Substitutions in a minibinder against an actinomycete SRPBCC family protein

The target is an SRPBCC family protein from Actinomycetes.

Target sequence: MAEFEREREMPAPAEQVFAVAADVDRLNRWLPGMITVHPAEPPGLDVDVHDPDGDREAPGVLGARRDQLRLEWGRRGSGDYTGWLQVSSAERGTSYATLHLSFHGDQPANHGGHPAEEVERRLGEALDQLAELVAAG

Starting binder sequence: MRWYYVEFPDGDSLLAPAEDKEEAVEKYEEWKGEDLSEEEKEELLEFIEKKAEELEEQFRRRNQ

All structures here are computed rather than measured, so every effect on binding is a prediction.

(1) The first mutant is W3Y+D10E. Binder W3, on the first strand, pairs its backbone with target L45 and lies against target L45, V47, V49, P59 and G60, while loop residue D10 only grazes target R66. The expected effect is that binding gets stronger, and both substitutions are kept. Y3 retains the pairing and the contacts with target L45, V47 and P59, and E10 gains a backbone hydrogen bond to target R66. A better-fitting ring or a better-anchored loop could be responsible.

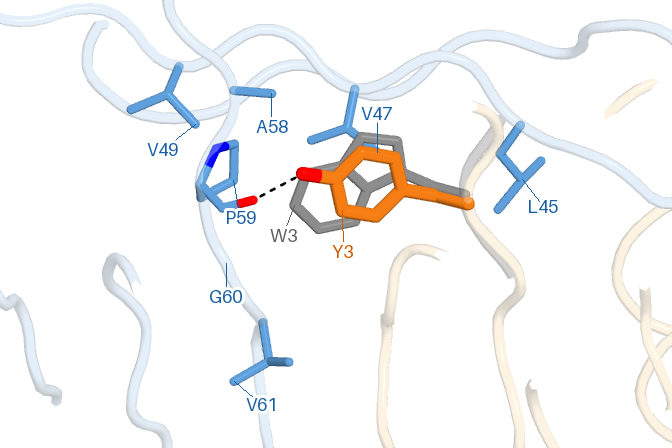
W3Y beside target L45, V47 and P59, with the old side chain gray, the new one orange and target residues blue. Throughout, dashed lines are the polar contacts of just the one model drawn; a bond that most other predictions lack is treated as absent in the text.

(2) In E10D+I48F, binder E10 starts with its bond to target R66, and I48, on the second helix, rests on target P43. Binding would probably be compromised relative to the best design so far, so neither is kept. D10 has no lasting target contact. F48 still meets target P43, but binder E49 leaves it and the helix's contacts around target D23 and D25 rearrange. The released loop or a shifted helix may explain the loss.

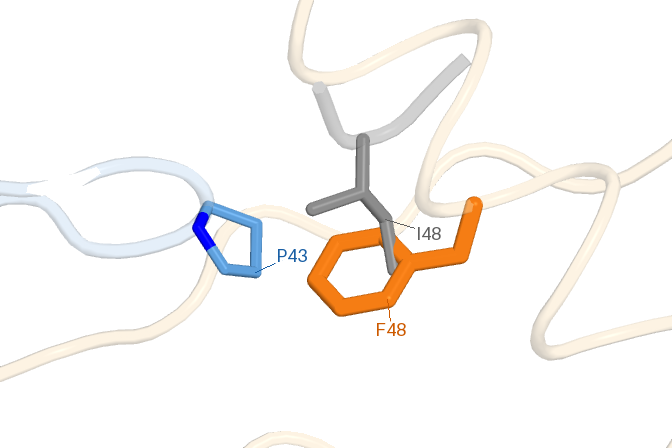
I48F next to target P43.

(3) L15A+L55F replaces binder L15, which pairs with target L62 and touches target V47 and L62, and binder L55, which contacts target V24, D25 and L45. When modeled, the complex is greatly destabilized, and the pair is dropped. The mutant cannot be placed reliably on the target. Alanine may leave a hydrophobic gap, or phenylalanine may crowd the helix.

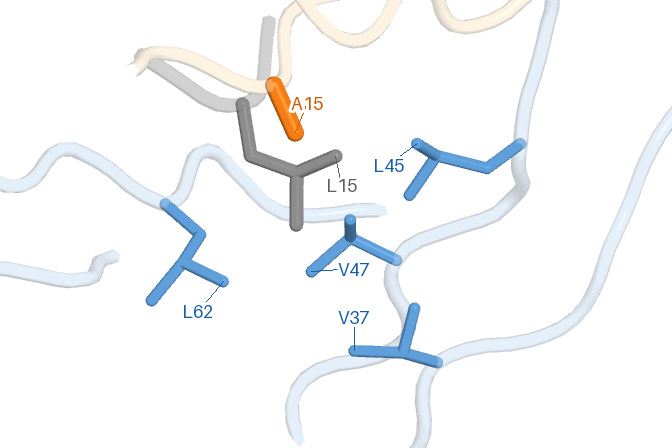
L15A among target V37, L45, V47 and L62.

(4) E10G removes the side chain of the binder residue bonded to target R66. Predicted binding is essentially unaffected, and E10 stays. G10 makes the same backbone hydrogen bond, which suggests that the loop's placement matters more here than the glutamate side chain.

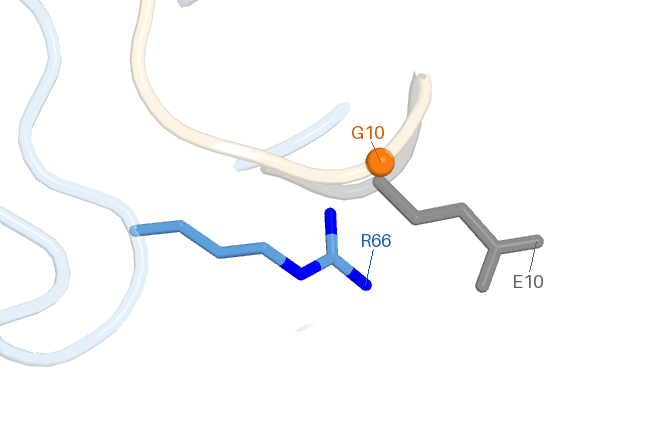
E10G near target R66.

(5) In P17L+L55M+F59W, binder P17 skims target G60 and V61, L55 contacts target V24, D25 and L45, and F59 lies on target H38 and P39. Computed binding is stronger, and all three are carried forward. L17 forms a backbone hydrogen bond with target G60, plausibly helped by having the amide hydrogen that proline lacks. M55 now meets target V37 and L45, W59 extends to target T36, and binder R2 gains a salt bridge with target D46. The credit cannot be divided among the three.

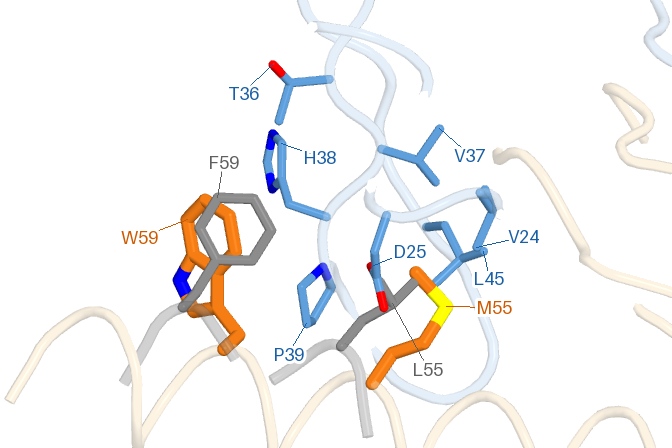
L55M and F59W with target V24, T36, V37, H38, P39 and L45.

(6) F8E changes a first-strand binder residue that has no persistent contact with the target. The mutant is expected to surpass the best design so far, and it takes its place. E8 makes no steady contact either, and binder D12 loses its contact with target R65. The contacts do not explain the gain.

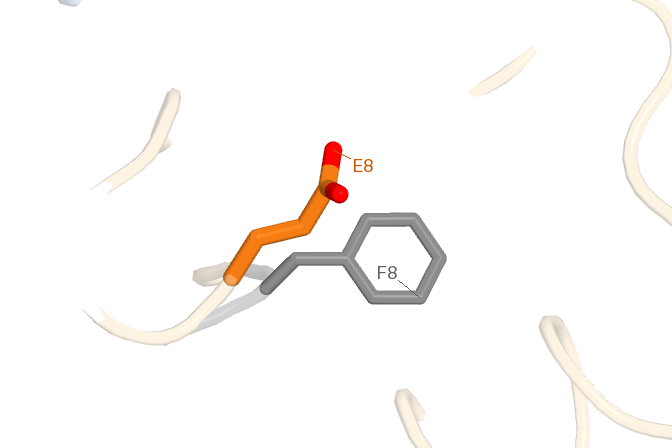
F8E, with no target residue close enough to be drawn.

(7) In A16M+E49I, binder A16 brushes target G60 and V61, and E49 sits against target P43. The predicted effect is tighter binding, and both are retained. M16 remains peripheral, I49 only brushes target P43, and the bond from binder L17 to target G60 disappears. Nothing in these contacts accounts for the improvement, which might arise within the binder's own fold.

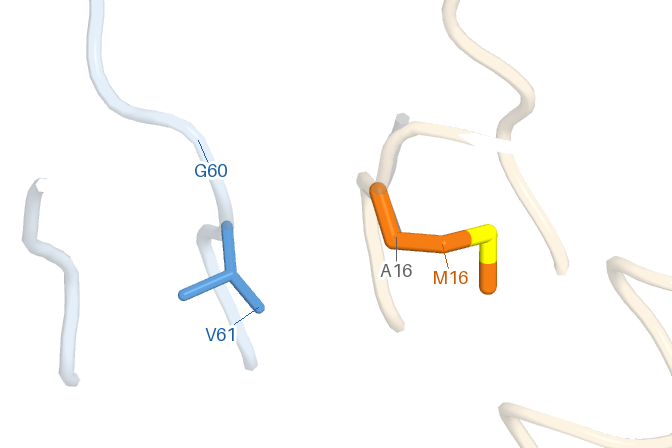
A16M beside target G60 and V61.

(8) Y3S+E56L alters binder Y3, which pairs with target L45, lies along target L45, D46 and V47, and hydrogen-bonds to the backbone of target P59. It also alters binder E56, which rests on target P39. Binding would probably be severely compromised, and both are discarded. L56 still touches target P39, but S3 loses the pairing and makes only glancing contacts, while binder R2 loses its salt bridge to target D46. Removing the ring may loosen the strand, although L56 could contribute.

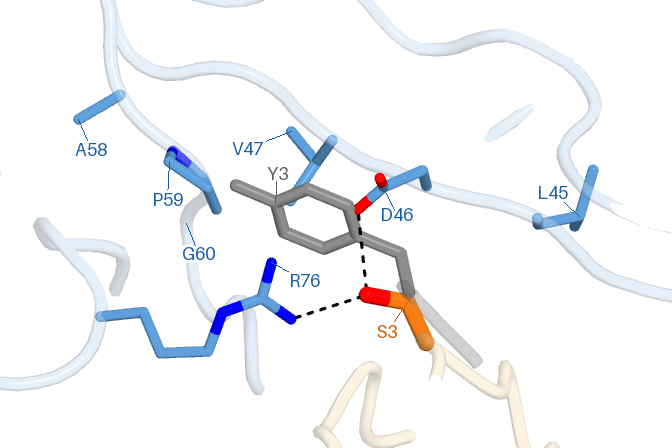
Y3S with target L45, D46, V47 and P59.

(9) In E10F+L14I+K51R, binder E10 now has a salt bridge as well as its backbone bond to target R66, L14 touches target V61, and K51 forms a salt bridge with target D25. The modeled complex is strongly destabilized, so none is kept. F10 retains only the backbone bond, I14 adds target G63, and R51 preserves the bridge. The lost charge pair is a doubtful explanation, since glycine is tolerated at position 10 in mutant 4. An exposed phenyl ring or the branching of I14 may matter, but the contacts leave this open.

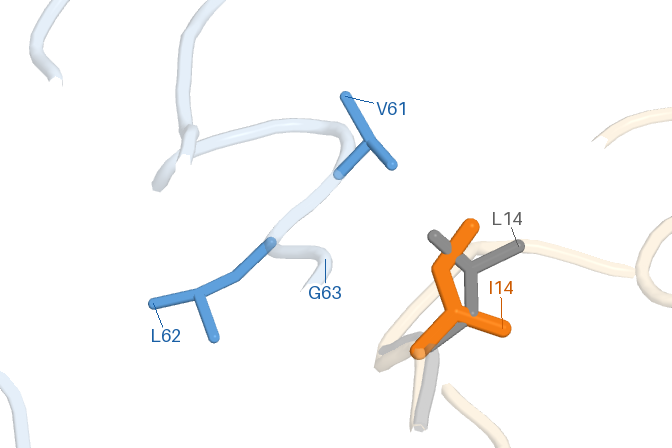
L14I beside target V61, L62 and G63.

(10) Y3W restores the binder's starting residue in place of the tyrosine that lies along target L45 to V47 and bonds to target P59. Predicted binding suffers greatly, and Y3 stays. W3 keeps the pairing with target L45 but bonds to the backbone of target V47 instead of P59. It leaves target D46, as does the salt bridge from binder R2. This isolated substitution suggests that tyrosine's size and hydroxyl suit the site better than the bulkier indole.

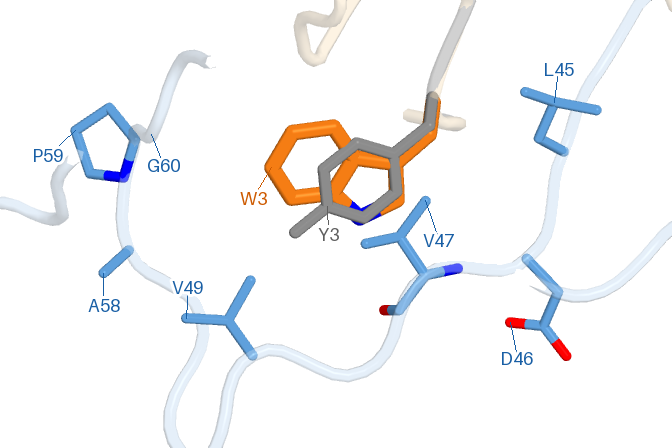
Y3W among target L45, D46, V47, P59 and G60.

(11) Y3Q+M55V+E56S replaces the same binder tyrosine, along with M55, which contacts target V37 and L45, and E56, which rests on target P39. Computed binding is much weaker, and the set is rejected. Q3 bonds to the backbones of target V47 and G60 but no longer pairs with target L45. V55 loses target V37, and S56 trades target P39 for a bond to the backbone of target G44. The new polar bonds apparently cannot make up for the lost pairing and nonpolar contact.

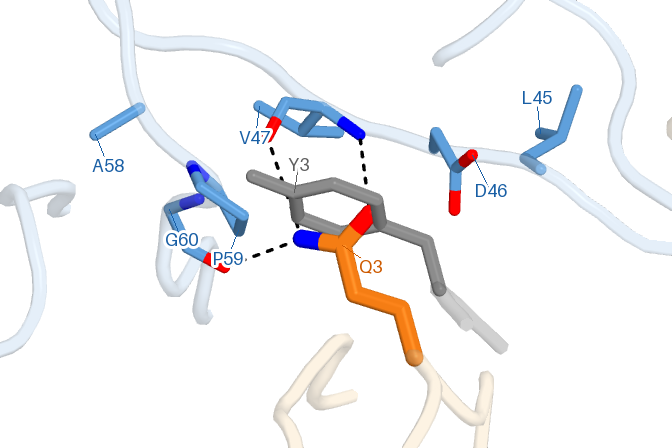
Y3Q with target L45, V47, P59 and G60.

(12) In D12R+I48V, binder D12 hydrogen-bonds to the backbone of target R66 while sitting near the like-charged target D67, and I48 touches target P43. The mutant is expected to fall far short of the best design so far and is set aside. No dependable bound arrangement emerges. Arginine might seem a good partner for target D67, but it removes the aspartate's hydrogen-bond acceptor and brings positive charge near target R65 and R66. A role for the shorter V48 cannot be excluded.

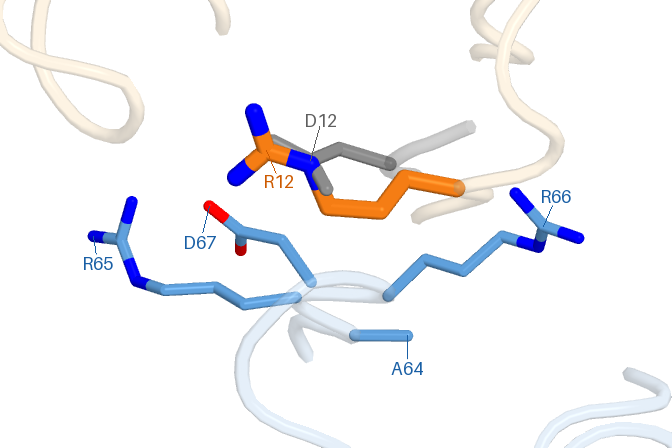
D12R, laid onto the earlier design's pose, with target A64, R65, R66 and D67.

(13) L14F+Q58A changes binder L14, which touches target V61, and Q58, which only grazes target D25. The expected effect is that binding gets much weaker, and neither is kept. F14 still meets target V61, and A58 has no lasting contact. Such small differences do not explain the drop, though the ring may fit poorly where the binder's strand meets the target.

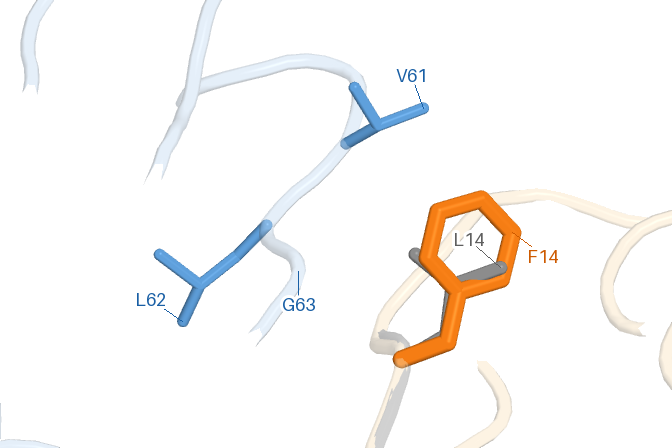
L14F beside target V61, L62 and G63.

(14) In Y4W+K32R, binder Y4 covers target P43 and G44, and K32, on the first helix, is at the margin of target R65. Binding would probably be heavily compromised, so both are dropped. R32 stays marginal, whereas W4 loses target G44, and binder K21 and I48 both leave target P43. The larger ring may disrupt the cluster of side chains around this proline.

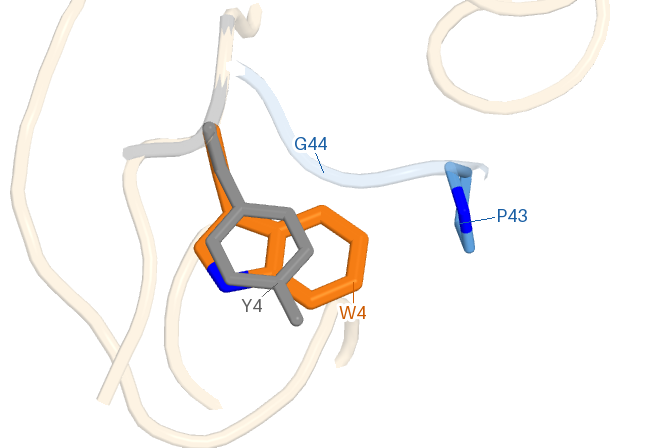
Y4W against target P43 and G44.

(15) E56I replaces the binder glutamate resting on target P39. The modeled complex is destabilized, and E56 stays. I56 touches both target P39 and P42, but binder W59 loses target H38. A β-branched side chain may sit awkwardly in this helix and displace the tryptophan, offsetting the added nonpolar contact.

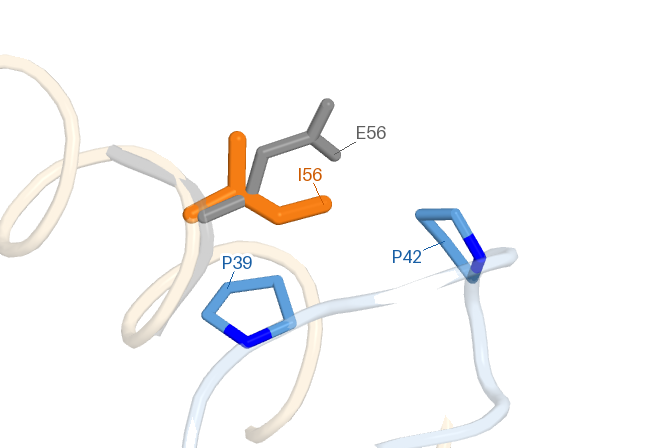
E56I near target P39 and P42.

(16) R2M+L14S+I49F removes binder R2, which lies along target A40, E41 and G44 and forms salt bridges with target E41 and D46. It also replaces L14, on target V61, and I49, at the edge of target P43. Predicted binding suffers badly, and none is retained. F49 settles on target P43, but M2 cannot form the salt bridges and S14 loses target V61. Either loss could plausibly outweigh the added contact.

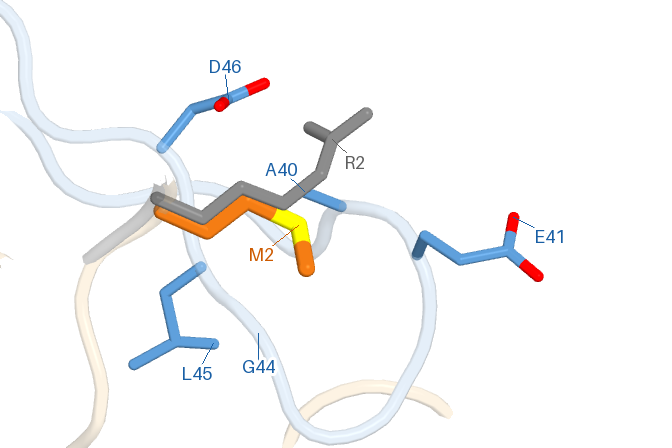
R2M with target A40, E41, G44 and D46.

(17) S13E changes the second-strand binder residue whose backbone pairs with target A64. Computed binding is far weaker, and S13 stays. The mutant has no well-defined position on the target. Glutamate could in principle make the same backbone bond, so its length or charge probably cannot be accommodated where the strands meet.

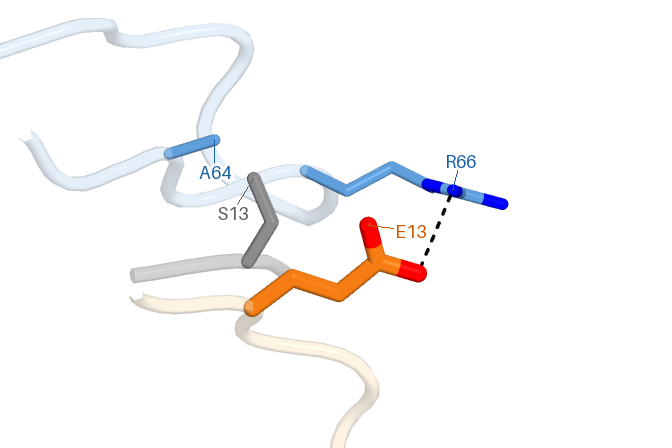
S13E near target A64 and R66.

(18) In Y5R+K21H, binder Y5 contacts target V24 and K21 contacts target P43. The mutant is expected to bind much less well than the best design so far and is not adopted. R5 keeps target V24 and forms a salt bridge with target D25, but binder K51 loses its own bridge to that residue, and H21 only skims target P43. The charge pair thus seems merely exchanged, at the cost of an aromatic ring and a good contact with the proline.

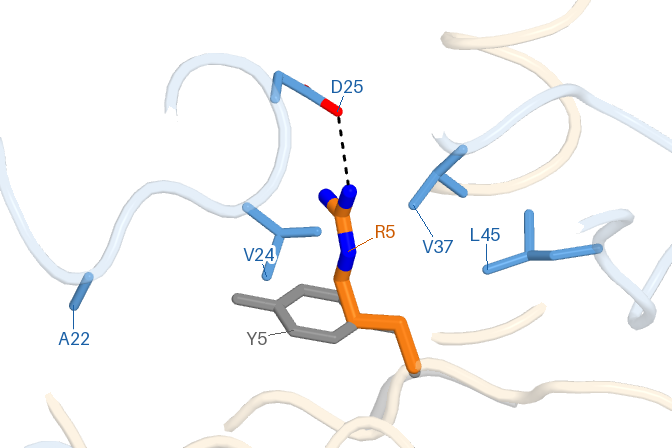
Y5R with target V24 and D25.

The best design overall is mutant 7, which carries W3Y+F8E+D10E+A16M+P17L+E49I+L55M+F59W. It is predicted to bind far better than the starting design, with a confidently modeled interface.

Final binder sequence: MRYYYVEEPEGDSLLMLAEDKEEAVEKYEEWKGEDLSEEEKEELLEFIIKKAEEMEEQWRRRNQ

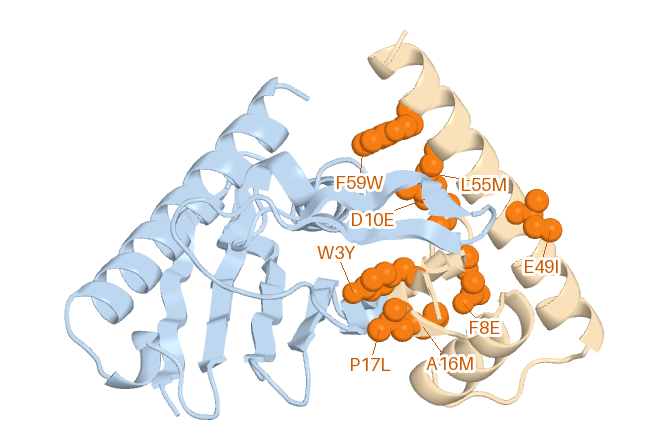
The final complex, with the target pale blue, the binder pale orange and side chains that differ from the start as orange spheres.

The predictions favor a binder whose strands pair with the target backbone, through position 3 at target L45 and positions 13 and 15 at target A64 and L62. Position 3 does best with tyrosine, and position 13 with serine rather than glutamate. Designs that keep leucine at 14 and 15, against target V61, V37 and L62, fare best, though these positions are varied only alongside others. The same caveat applies to R2 at the acidic target E41 and D46, Y4 over target P43 and G44, Y5 on target V24, and D12 at target R66. Binder W31, against target G63 to R65, is untested.

On the second helix, the favored design places M55 against target V37 and L45, and E56 and W59 on target P39. Away from the contacts, glutamate is preferred to phenylalanine at position 8, while position 10 accepts glycine as well as glutamate. The predictions argue against a bulkier ring at position 3, isoleucine at 56, and new polar contacts that come at the expense of strand pairing or close nonpolar fit.